How can an antibody grip a surface where greasy side chains sit beside histidines and loops crowded with lysine and arginine? That is the chemical problem posed by this site on MJ1213, an uncharacterized protein from Methanocaldococcus jannaschii. All structures and binding outcomes here are computed predictions, not measurements.

Target sequence: MKDRKILNEILSNTINELNLNDKKANIKIKIKPLKRKIASISLTNKTIYINKNILPYLSDEEIRFILAHELLHLKYGKYHINEFEEELLFLFPNKEAILINLINKLHQKK

Starting antibody Fv: VH: EVQLVQSGAEVKKPGESLKISCKGSGYTFTNYATGWVRQMPGKGLEWMGIIYPRNSNTRYSPSFQGQVTISADKSITTAYLQWSSLKASDTAMYYCARIDFFLDYITYHWGQGTLVTVSS VL: DIVMTQTPLSSPVTLGQPASISCRSSQSLLDGAEKNQLYWLQQRPGQPPRLLIYEASNRFSGVPDRFSGSGAGTDFTLKISRVEAEDVGVYYCMQLLEFPDTFGGGTKVEIK

A model of the two together, with the target as the first chain:
């Protein structure tokens, strides 16, 4: 399993990279069985949920992508508007390839 | 703009083979899954299966495993649904869809449908 | 597979009056992030389906506010507060909790 210290370090670095430090460091990570989803954010609870079943198979870059994706909802709201997609693509020019590889990991039988 | 354009309507006899197509454009085809959904006349929607064109990995609903073949040709950004021997009960509308797995929700981008009629 | 049961099969409605559609799943659709993985689709005559509601209660972008979703666990409802002529079609619930994706049998909304 990924070390919680590593997850929190990636989270802190990603918050800084996205210029979200003024949104407070109250964002938490919870590891939960999400089945179909890779991750989710609750803006009310200020919590990013990561799928327990795929976390051991994720690289640090894949974790950074997941956290950046969820954190952009603090900036742009719950929808994937043009500005959301443009910033994500700027940070991750290969985002679509990353996303399909994550989905393949999620949908393969274990 | 994301578009999925399906091949035209088919009128076939029982026992004939058929391969229908779904051409995707306006996106990088190998970065998305493509699924197939059946709608029998006057009936609801049924998920048939999905293909990941990057590695050709396929997954079928149990009801359709062994009944159809899903494939893709990534050089022409096209997915296929194929029968080796059609039955009258295969008469239906068939939709392809690009499946967008957003990390926070899932959605489909649908093709226009292909009507397949199988009758004597 | 998760079985999805919709009622009613047909909902003839006077223009401007409300419509209500029920969907029941054979098991809870609540995921580990406390979200119900229940989606509502609209299929207008001669058209492919389109997304109305995701995760039980969230309207998709561009969906009119006369559409609302509610419910949790195994029991879900789609409401149209004031049916308009353009709302004619078949409505499906769909679960996206686990493979394979499964749909309700559909509810036809029509103007009487």
């Amino acid at each position: 399993m990924k070390d919680r210290k590593i997850l929190n370090e990636i989270l802190s670095n990603t918050i800084n990279e996205l210029n979200l430090n003024d949104k407070k460091a109250n964002i938490k990570i919870k590891i939960k069985p999400l089945k179909r989803k890779i991750a989710s954010i609750s803006l009310t609870n200020k919590t990013i949920y990561i799928n327990k079943n795929i976390l051991p198979y994720l690289s640090d870059e894949e974790i950074r992508f997941i956290l950046a994706h969820e954190l952009l909802h603090l900036k742009y709201g719950k929808y994937h508007i043009n500005e959301f997609e443009e910033e994500l693509l700027f940070l991750f020019p290969n985002k679509e390839a990353i996303l399909i590889n994550l989905i393949n990991k999620l949908h393969q039988k274990k | 703009e994301v578009q999925l354009v399906q091949s035209g309507a088919e009128v076939k006899k029982p026992g004939e083979s058929l391969k229908i197509s779904c051409k995707g454009s306006g996106y990088t085809f190998t970065n998305y899954a493509t699924g197939w959904v059946r709608q029998m006349p006057g009936k609801g929607l049924e998920w048939m299966g999905i293909i990941y064109p990057r590695n050709s990995n396929t997954r079928y609903s149990p009801s359709f495993q062994g009944q159809v073949t899903i494939s893709a040709d990534k050089s022409i950004t096209t997915a296929y649904l194929q029968w080796s021997s059609l039955k009258a009960s295969d008469t239906a509308m068939y939709y392809c869809a690009r499946i967008d797995f957003f990390l926070d929700y899932i959605t489909y981008h649908w093709g226009q449908g292909t009507l397949v009629t199988v009758s004597s | 597979d998760i079985v999805m049961t919709q009622t009613p099969l047909s909902s003839p409605v006077t223009l401007g009056q409300p419509a209500s559609i029920s969907c029941r799943s054979s098991q809870s659709l609540l995921d580990g992030a406390e979200k119900n993985q229940l989606y509502w689709l609209q299929q207008r005559p001669g058209q492919p389906p389109r997304l109305l509601i995701y995760e039980a209660s969230n309207r998709f972008s561009g969906v009119p506010d006369r559409f609302s979703g509610s419910g949790a666990g195994t029991d879900f409802t789609l409401k149209i507060s004031r049916v308009e002529a353009e709302d004619v079609g078949v409505y499906y619930c769909m679960q996206l909790l686990e493979f394979p994706d499964t749909f309700g049998g559909g509810t036809k909304v029509e103007i009487k």

Binder residues are marked HC for the heavy chain or LC for the light chain, and unmarked residues belong to the target. Numbering runs sequentially along each chain. Every variant is built on, and compared with, the best design so far, called the parent sequence.

What follows from LC Asp101Lys, at a CDR-L3 aspartate that forms a salt bridge with Arg36?

The variant ranks lower and is dropped. It cannot be placed on the target with confidence, so its contacts are unknown. The likely cause is charge reversal, which removes an attraction to Arg36 and puts a repulsion in its place.

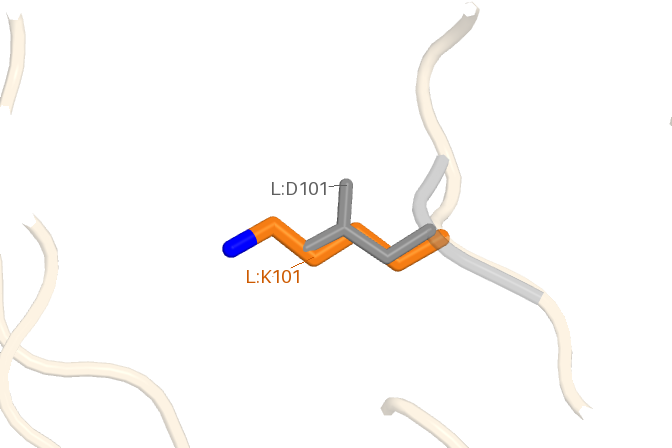
LC Asp101Lys, with the old binder laid onto the new pose: the old side chain is gray and the new one orange, while target residues, blue in close-ups, are too distant to appear. The close-ups each come from a single predicted structure, whose polar contacts are dashed; some don't hold up in repeat predictions, and the text doesn't count them.

How does HC Phe101His fare together with LC Asp31Phe/Gly32Gln? The CDR-H3 phenylalanine rests against Ile103 and His107. In CDR-L1, the aspartate grazes Lys37, and the glycine skims Lys32, Pro33, Leu34 and Tyr49.

This combination is inferior by the score and is set aside. No reliable pose emerges. A more polar ring beside Ile103 or the loss of an acid near Lys37 could be responsible, but the effects cannot be separated.

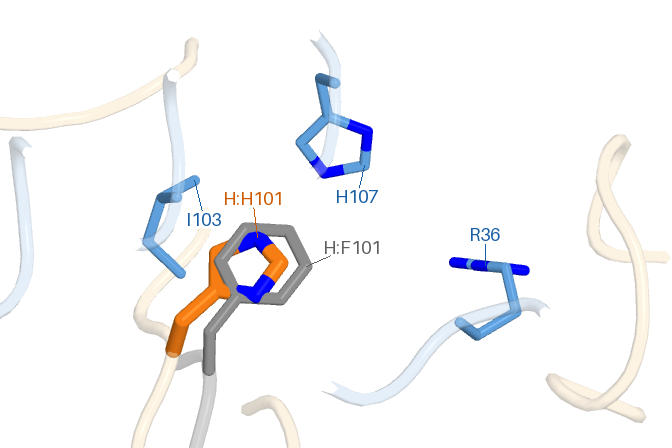
HC Phe101His with target Arg36, Ile103 and His107.

What does HC Arg54Gly do in CDR-H2, where the arginine only brushes Ala97, Ile100 and Asn101?

The modelled interface improves, and the substitution enters the parent sequence. Glycine makes no lasting contact, but CDR-H3 adjusts: HC Phe102 leaves His80 for Leu99, HC Leu103 lets go of Leu99, and HC Asp104 gains a hydrogen bond to His69. Removing a bulky, little-used cation may let the binder settle more comfortably on this basic target.

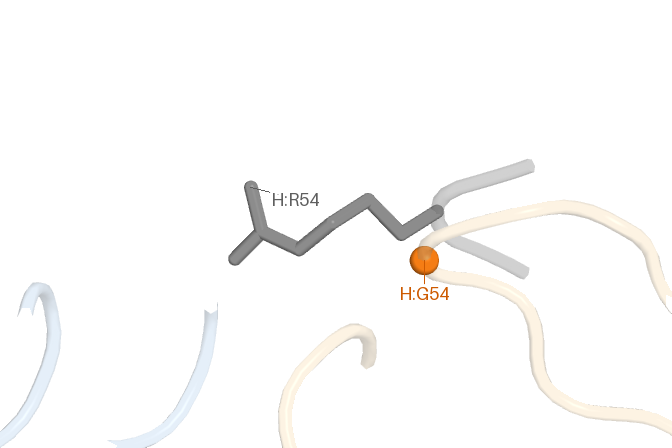
HC Arg54Gly, with the old binder overlaid on the new pose and no target residue in range.

What if HC Gly54Arg/Phe101Gln/Tyr105Phe brings the arginine back and alters CDR-H3? The glycine has no steady partner, the phenylalanine now lightly touches Arg36, Leu106 and His107, and the tyrosine grazes Lys37 and Lys78.

Together these are expected to hurt, so the parent sequence stands. Yet HC Arg54 lies against Ile100, HC Gln101 hydrogen-bonds to Arg36 and His107, and HC Phe105 meets Tyr79. Elsewhere, HC Leu103 loses Ile66. A cost from the arginine would fit the previous result, though this variant does not isolate it.

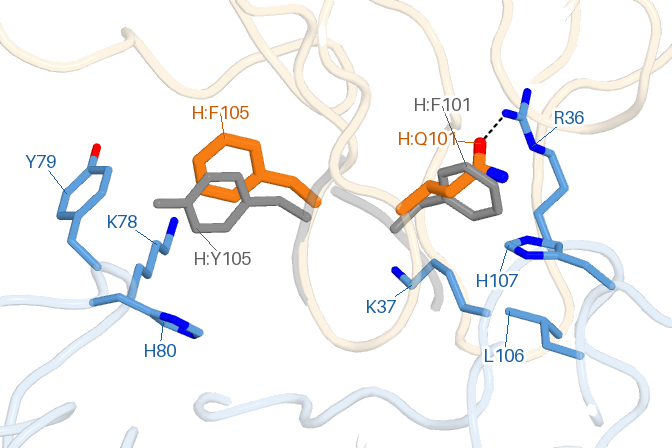
HC Phe101Gln/Tyr105Phe near target Arg36, Lys37, Lys78, Tyr79 and His107.

How does the complex respond to LC Asn58Tyr, at a CDR-L2 residue hydrogen-bonded to Lys78?

The ranking hardly moves, and asparagine stays. Tyrosine leans on Lys78 instead of bonding to it. Lysine offers a hydrocarbon stem as well as a charged tip, so one kind of contact may roughly replace the other.

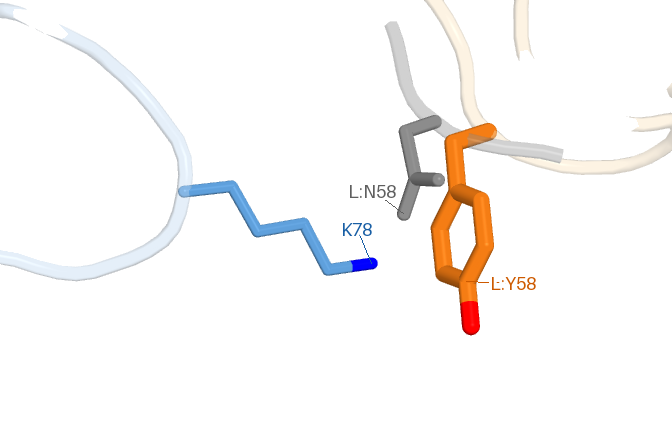
LC Asn58Tyr beside target Lys78.

What comes of HC Asn57Tyr/Leu103Val with LC Asp31Gln? The CDR-H3 leucine nestles against Ile38, Ile66 and His69, while the CDR-H2 asparagine just reaches His107 and the aspartate just reaches Lys37.

The set is predicted to destabilize the complex and is not kept. HC Tyr57 packs against His107 and LC Gln31 against Leu34, while HC Val103 retains Ile38 and His69 but not Ile66. The pose shifts, and HC Asp104 loses its hydrogen bond to His73. Valine may be too short to seat the loop, although either companion substitution could contribute.

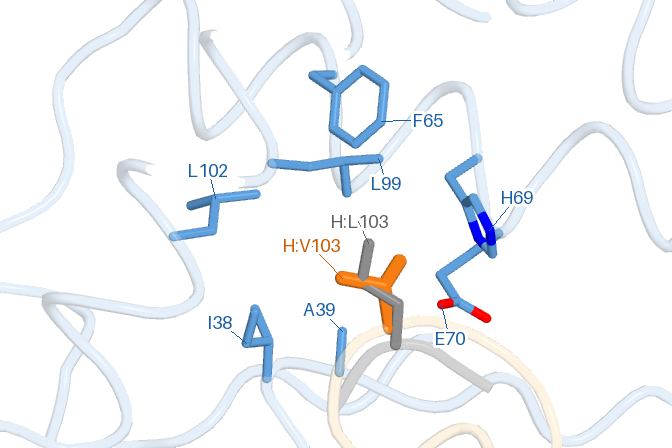
HC Leu103Val among target Ile38, Phe65, His69 and Leu99.

Where does HC Asn31Ser/Phe102Val with LC Glu34Gly rank? The CDR-H1 asparagine touches Leu99, and the CDR-L1 glutamate hydrogen-bonds to Asn45 and Tyr49. The phenylalanine contacts Ile38, Leu99, Leu102, Ile103 and Leu106, and pairs its backbone with those of Ile38 and Ala39.

It comes out about level with the parent sequence, which is retained. HC Val102 keeps Ile103 and Ile38, including the backbone bond to the latter, while LC Gly34 has no steady contact. HC Ser31 bonds to the backbone of Glu96 and Ile100 and touches Leu99 and Ile100, perhaps offsetting the losses.

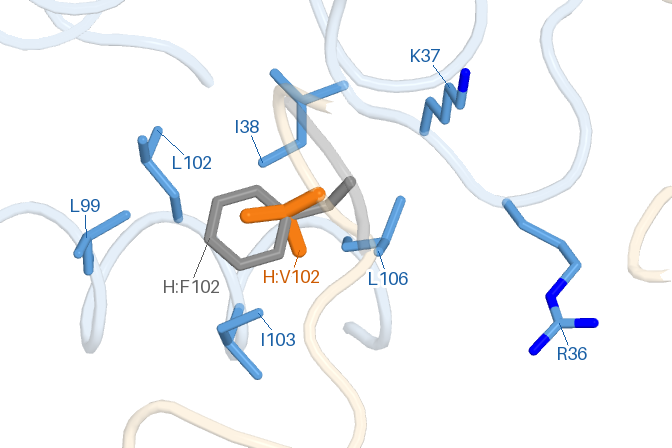
HC Phe102Val with target Ile38, Leu99, Leu102, Ile103 and Leu106.

What is the effect of HC Asn57Asp/Phe102Asn with LC Gly32Ala? The asparagine grazes His107, the phenylalanine covers the hydrophobic patch just described, and the glycine skims Lys32 through Leu34 and Tyr49.

This variant is superior by the score and becomes the parent sequence. HC Asp57 forms a salt bridge with Lys109, LC Ala32 sits against Lys32 and Pro33, and neighbouring LC Ala33 gains Leu34. HC Asn102 has no persistent contact. The added acid and CDR-L1 packing may help, but the contacts do not explain why giving up the ring's packing is tolerated.

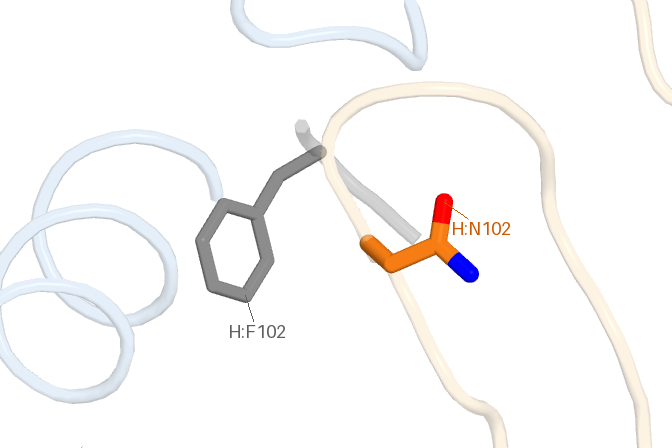
HC Phe102Asn, with the old binder superimposed on the new pose and no target residue near enough to draw.

What happens with LC Ala32Gly/Leu97Glu? It removes the methyl group resting on Lys32 and Pro33 and replaces a CDR-L3 leucine at the fringe of Lys35 and Arg36.

The pair ranks higher, and both substitutions are carried forward. LC Gly32 returns to glancing contact, and LC Glu97 only brushes Lys35 and Arg36. Adjacent LC Glu98 gains packing against Lys35, while LC Glu34 loses its bonds to Asn45 and Tyr49. A plausible reason is attraction between the new acid and the basic loop, which needs no tight contact.

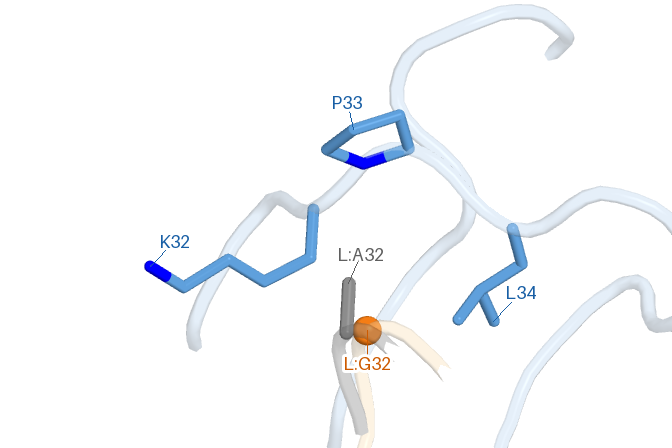
LC Ala32Gly next to target Lys32, Pro33 and Leu34.

How do HC Tyr52Phe and LC Glu98Gln perform together? The CDR-H2 tyrosine lies against His107, and the glutamate forms a salt bridge with Lys35.

The result is essentially a tie, and neither is adopted. HC Phe52 still meets His107, and LC Gln98 hydrogen-bonds to Lys35. Each replacement probably preserves enough of the original interaction.

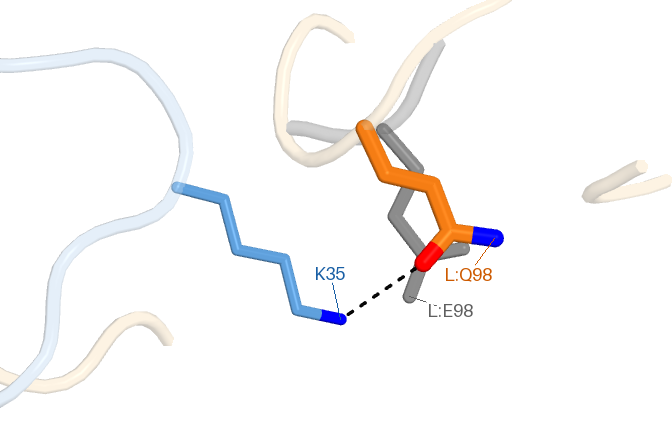
LC Glu98Gln beside target Lys35.

What does the reversion HC Asp57Asn do alone, given that the aspartate has no steady partner in the current parent sequence?

It makes little difference to the score, so aspartate remains. The asparagine hydrogen-bonds to the backbone of Lys109 and Lys110. These lie at the target's chain end, where mobility may make such bonds worth little.

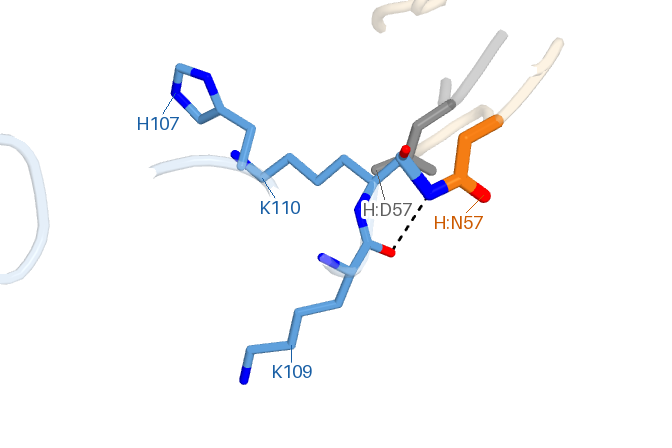
HC Asp57Asn with target His107, Lys109 and Lys110.

What results from HC Phe101Asp, now that this ring lies on Ile38, Leu99, Ile103 and Leu106?

The modelled interface holds about steady, and phenylalanine is kept. The aspartate forms a salt bridge with Arg36, which may compensate for the lost packing. This position appears to be within reach of both the hydrophobic patch and the basic loop.

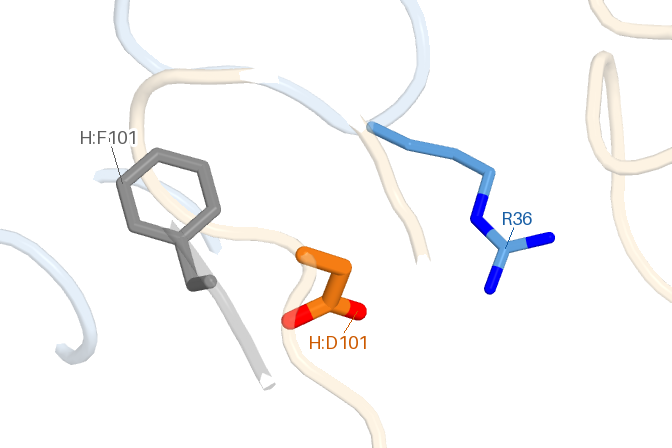
HC Phe101Asp and target Arg36, with the old binder laid onto the new pose.

How does HC Asn31Ser/Asp57Asn/Asn102Phe compare? Beforehand, HC Asn31 touches Ile100, HC Asp57 has no regular partner, and HC Asn102 bonds to His69 through its backbone.

It ranks alongside the parent sequence without replacing it. HC Ser31 grazes Glu96 and Leu99, and HC Asn57 meets His107. HC Phe102 regains the hydrophobic patch and the backbone bond to Ile38, but HC Phe101 loses Ile103. The adjacent rings may be competing for the same surface.

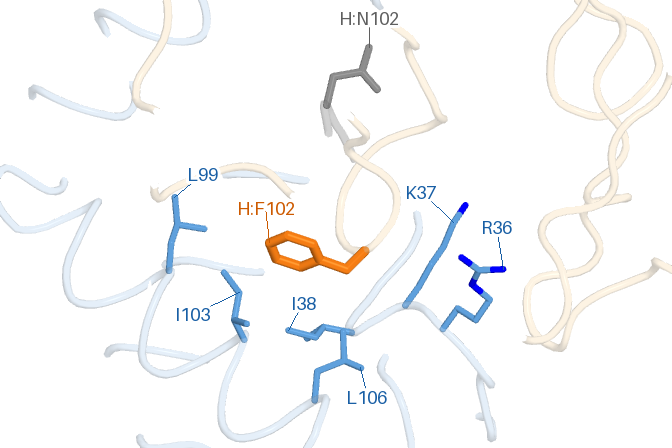
HC Asn102Phe near target Ile38, Leu99, Ile103 and Leu106, with the old binder overlaid on the new pose.

And what of HC Asp57Asn/Asn102Phe, which replaces the same unpartnered aspartate and His69-bonded asparagine but leaves CDR-H1 alone?

Again the score is much the same, and the parent sequence stays. HC Asn57 hydrogen-bonds to His107 and HC Phe102 covers the patch, while HC Phe101 loses Ile103 and HC Leu103 loses Ile38. This variant differs from the earlier HC Arg54Gly design only by LC Leu97Glu, yet it matches a sequence that outranks that design. The comparison points indirectly to a benefit from the glutamate.

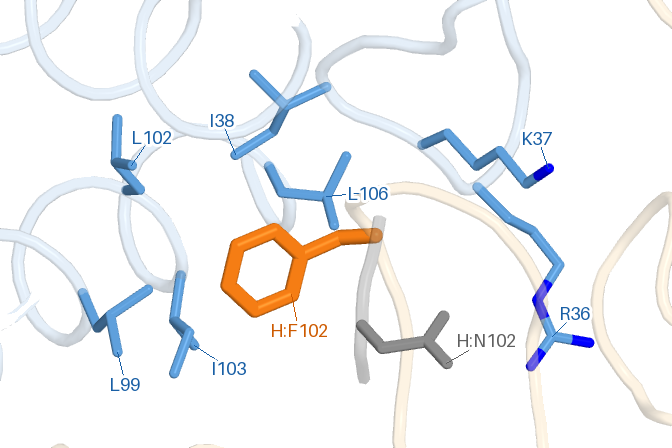
HC Asn102Phe among target Ile38, Leu99, Leu102, Ile103 and Leu106.

What do leucines bring in HC Asp57Asn/Phe101Leu/Asn102Leu? The aspartate is unpartnered, the ring covers Ile38, Leu99, Ile103 and Leu106, and the asparagine's backbone bonds to His69.

No clear gain or loss is predicted, and the variant is not taken up. HC Asn57 bonds to the His107 backbone, and HC Leu101 only skims Arg36, Lys37 and His107. HC Leu102 takes over Ile103 and Leu106 and pairs with the Ile38 backbone, suggesting that either loop position can supply the hydrophobic contact.

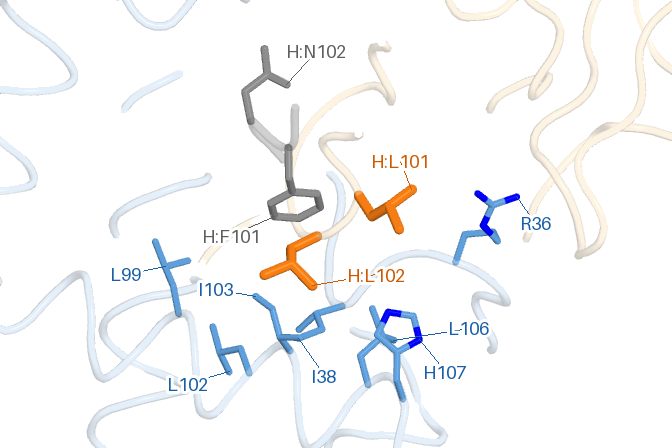
HC Phe101Leu/Asn102Leu with target Arg36, Ile38, Ile103, Leu106 and His107.

What is expected of HC Arg59Leu, at a CDR-H2 arginine close to the like-charged Lys109?

The ranking is practically unchanged, so arginine stays. Leucine finds no steady contact, and on the other chain LC Arg59 loses its backbone bond to Tyr79. Any repulsion from Lys109 is probably mild, since both long side chains can turn away.

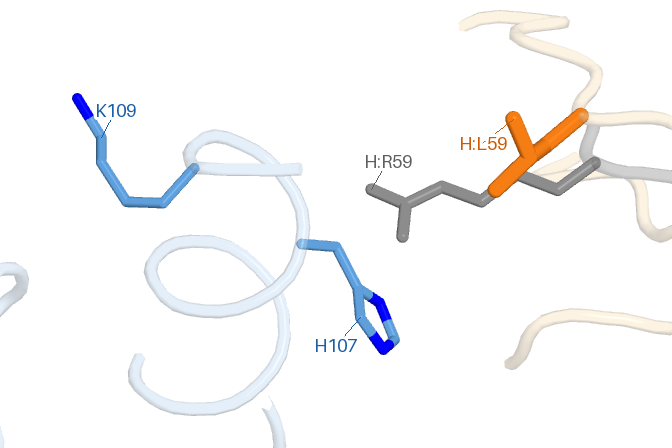
HC Arg59Leu near target His107 and Lys109.

The best design overall carries HC Arg54Gly/Asn57Asp/Phe102Asn and LC Leu97Glu. It ranks far higher than the start, and its interface is predicted with moderate confidence.

Final sequence: VH: EVQLVQSGAEVKKPGESLKISCKGSGYTFTNYATGWVRQMPGKGLEWMGIIYPGNSDTRYSPSFQGQVTISADKSITTAYLQWSSLKASDTAMYYCARIDFNLDYITYHWGQGTLVTVSS VL: DIVMTQTPLSSPVTLGQPASISCRSSQSLLDGAEKNQLYWLQQRPGQPPRLLIYEASNRFSGVPDRFSGSGAGTDFTLKISRVEAEDVGVYYCMQLEEFPDTFGGGTKVEIK

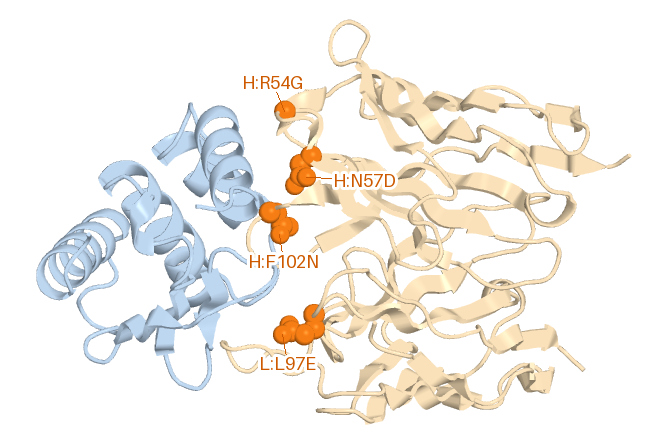
The final complex, with the target pale blue, the binder pale orange and side chains that differ from the start shown as orange spheres.

The predictions favor a binder that faces the target's basic loop with acids: LC Asp101 at Arg36, LC Glu55 at Lys37, and LC Glu97 nearby. Glutamate at LC 98 pairs with Lys35, though glutamine also appears acceptable. In CDR-H3, they favor HC Leu103 against Ile38, Phe65 and His69, with HC Asp104 hydrogen-bonding to His73 and His80. The roles of LC Glu55 and HC Asp104 rest on modelled contacts alone.

The patch around Leu99, Ile103 and Leu106 accepts a hydrophobic side chain from HC 101 or HC 102, with no evident advantage to rings at both, and aspartate at HC 101 does about as well by turning to Arg36. Glycine is preferred to arginine at HC 54, whereas contacts with the target's tail seem to count for little. The clearest thing to avoid is a positive charge at LC 101. Shortening HC Leu103, replacing LC Asp31, or putting histidine or glutamine at HC 101 also calls for caution, although each is tested only alongside other substitutions.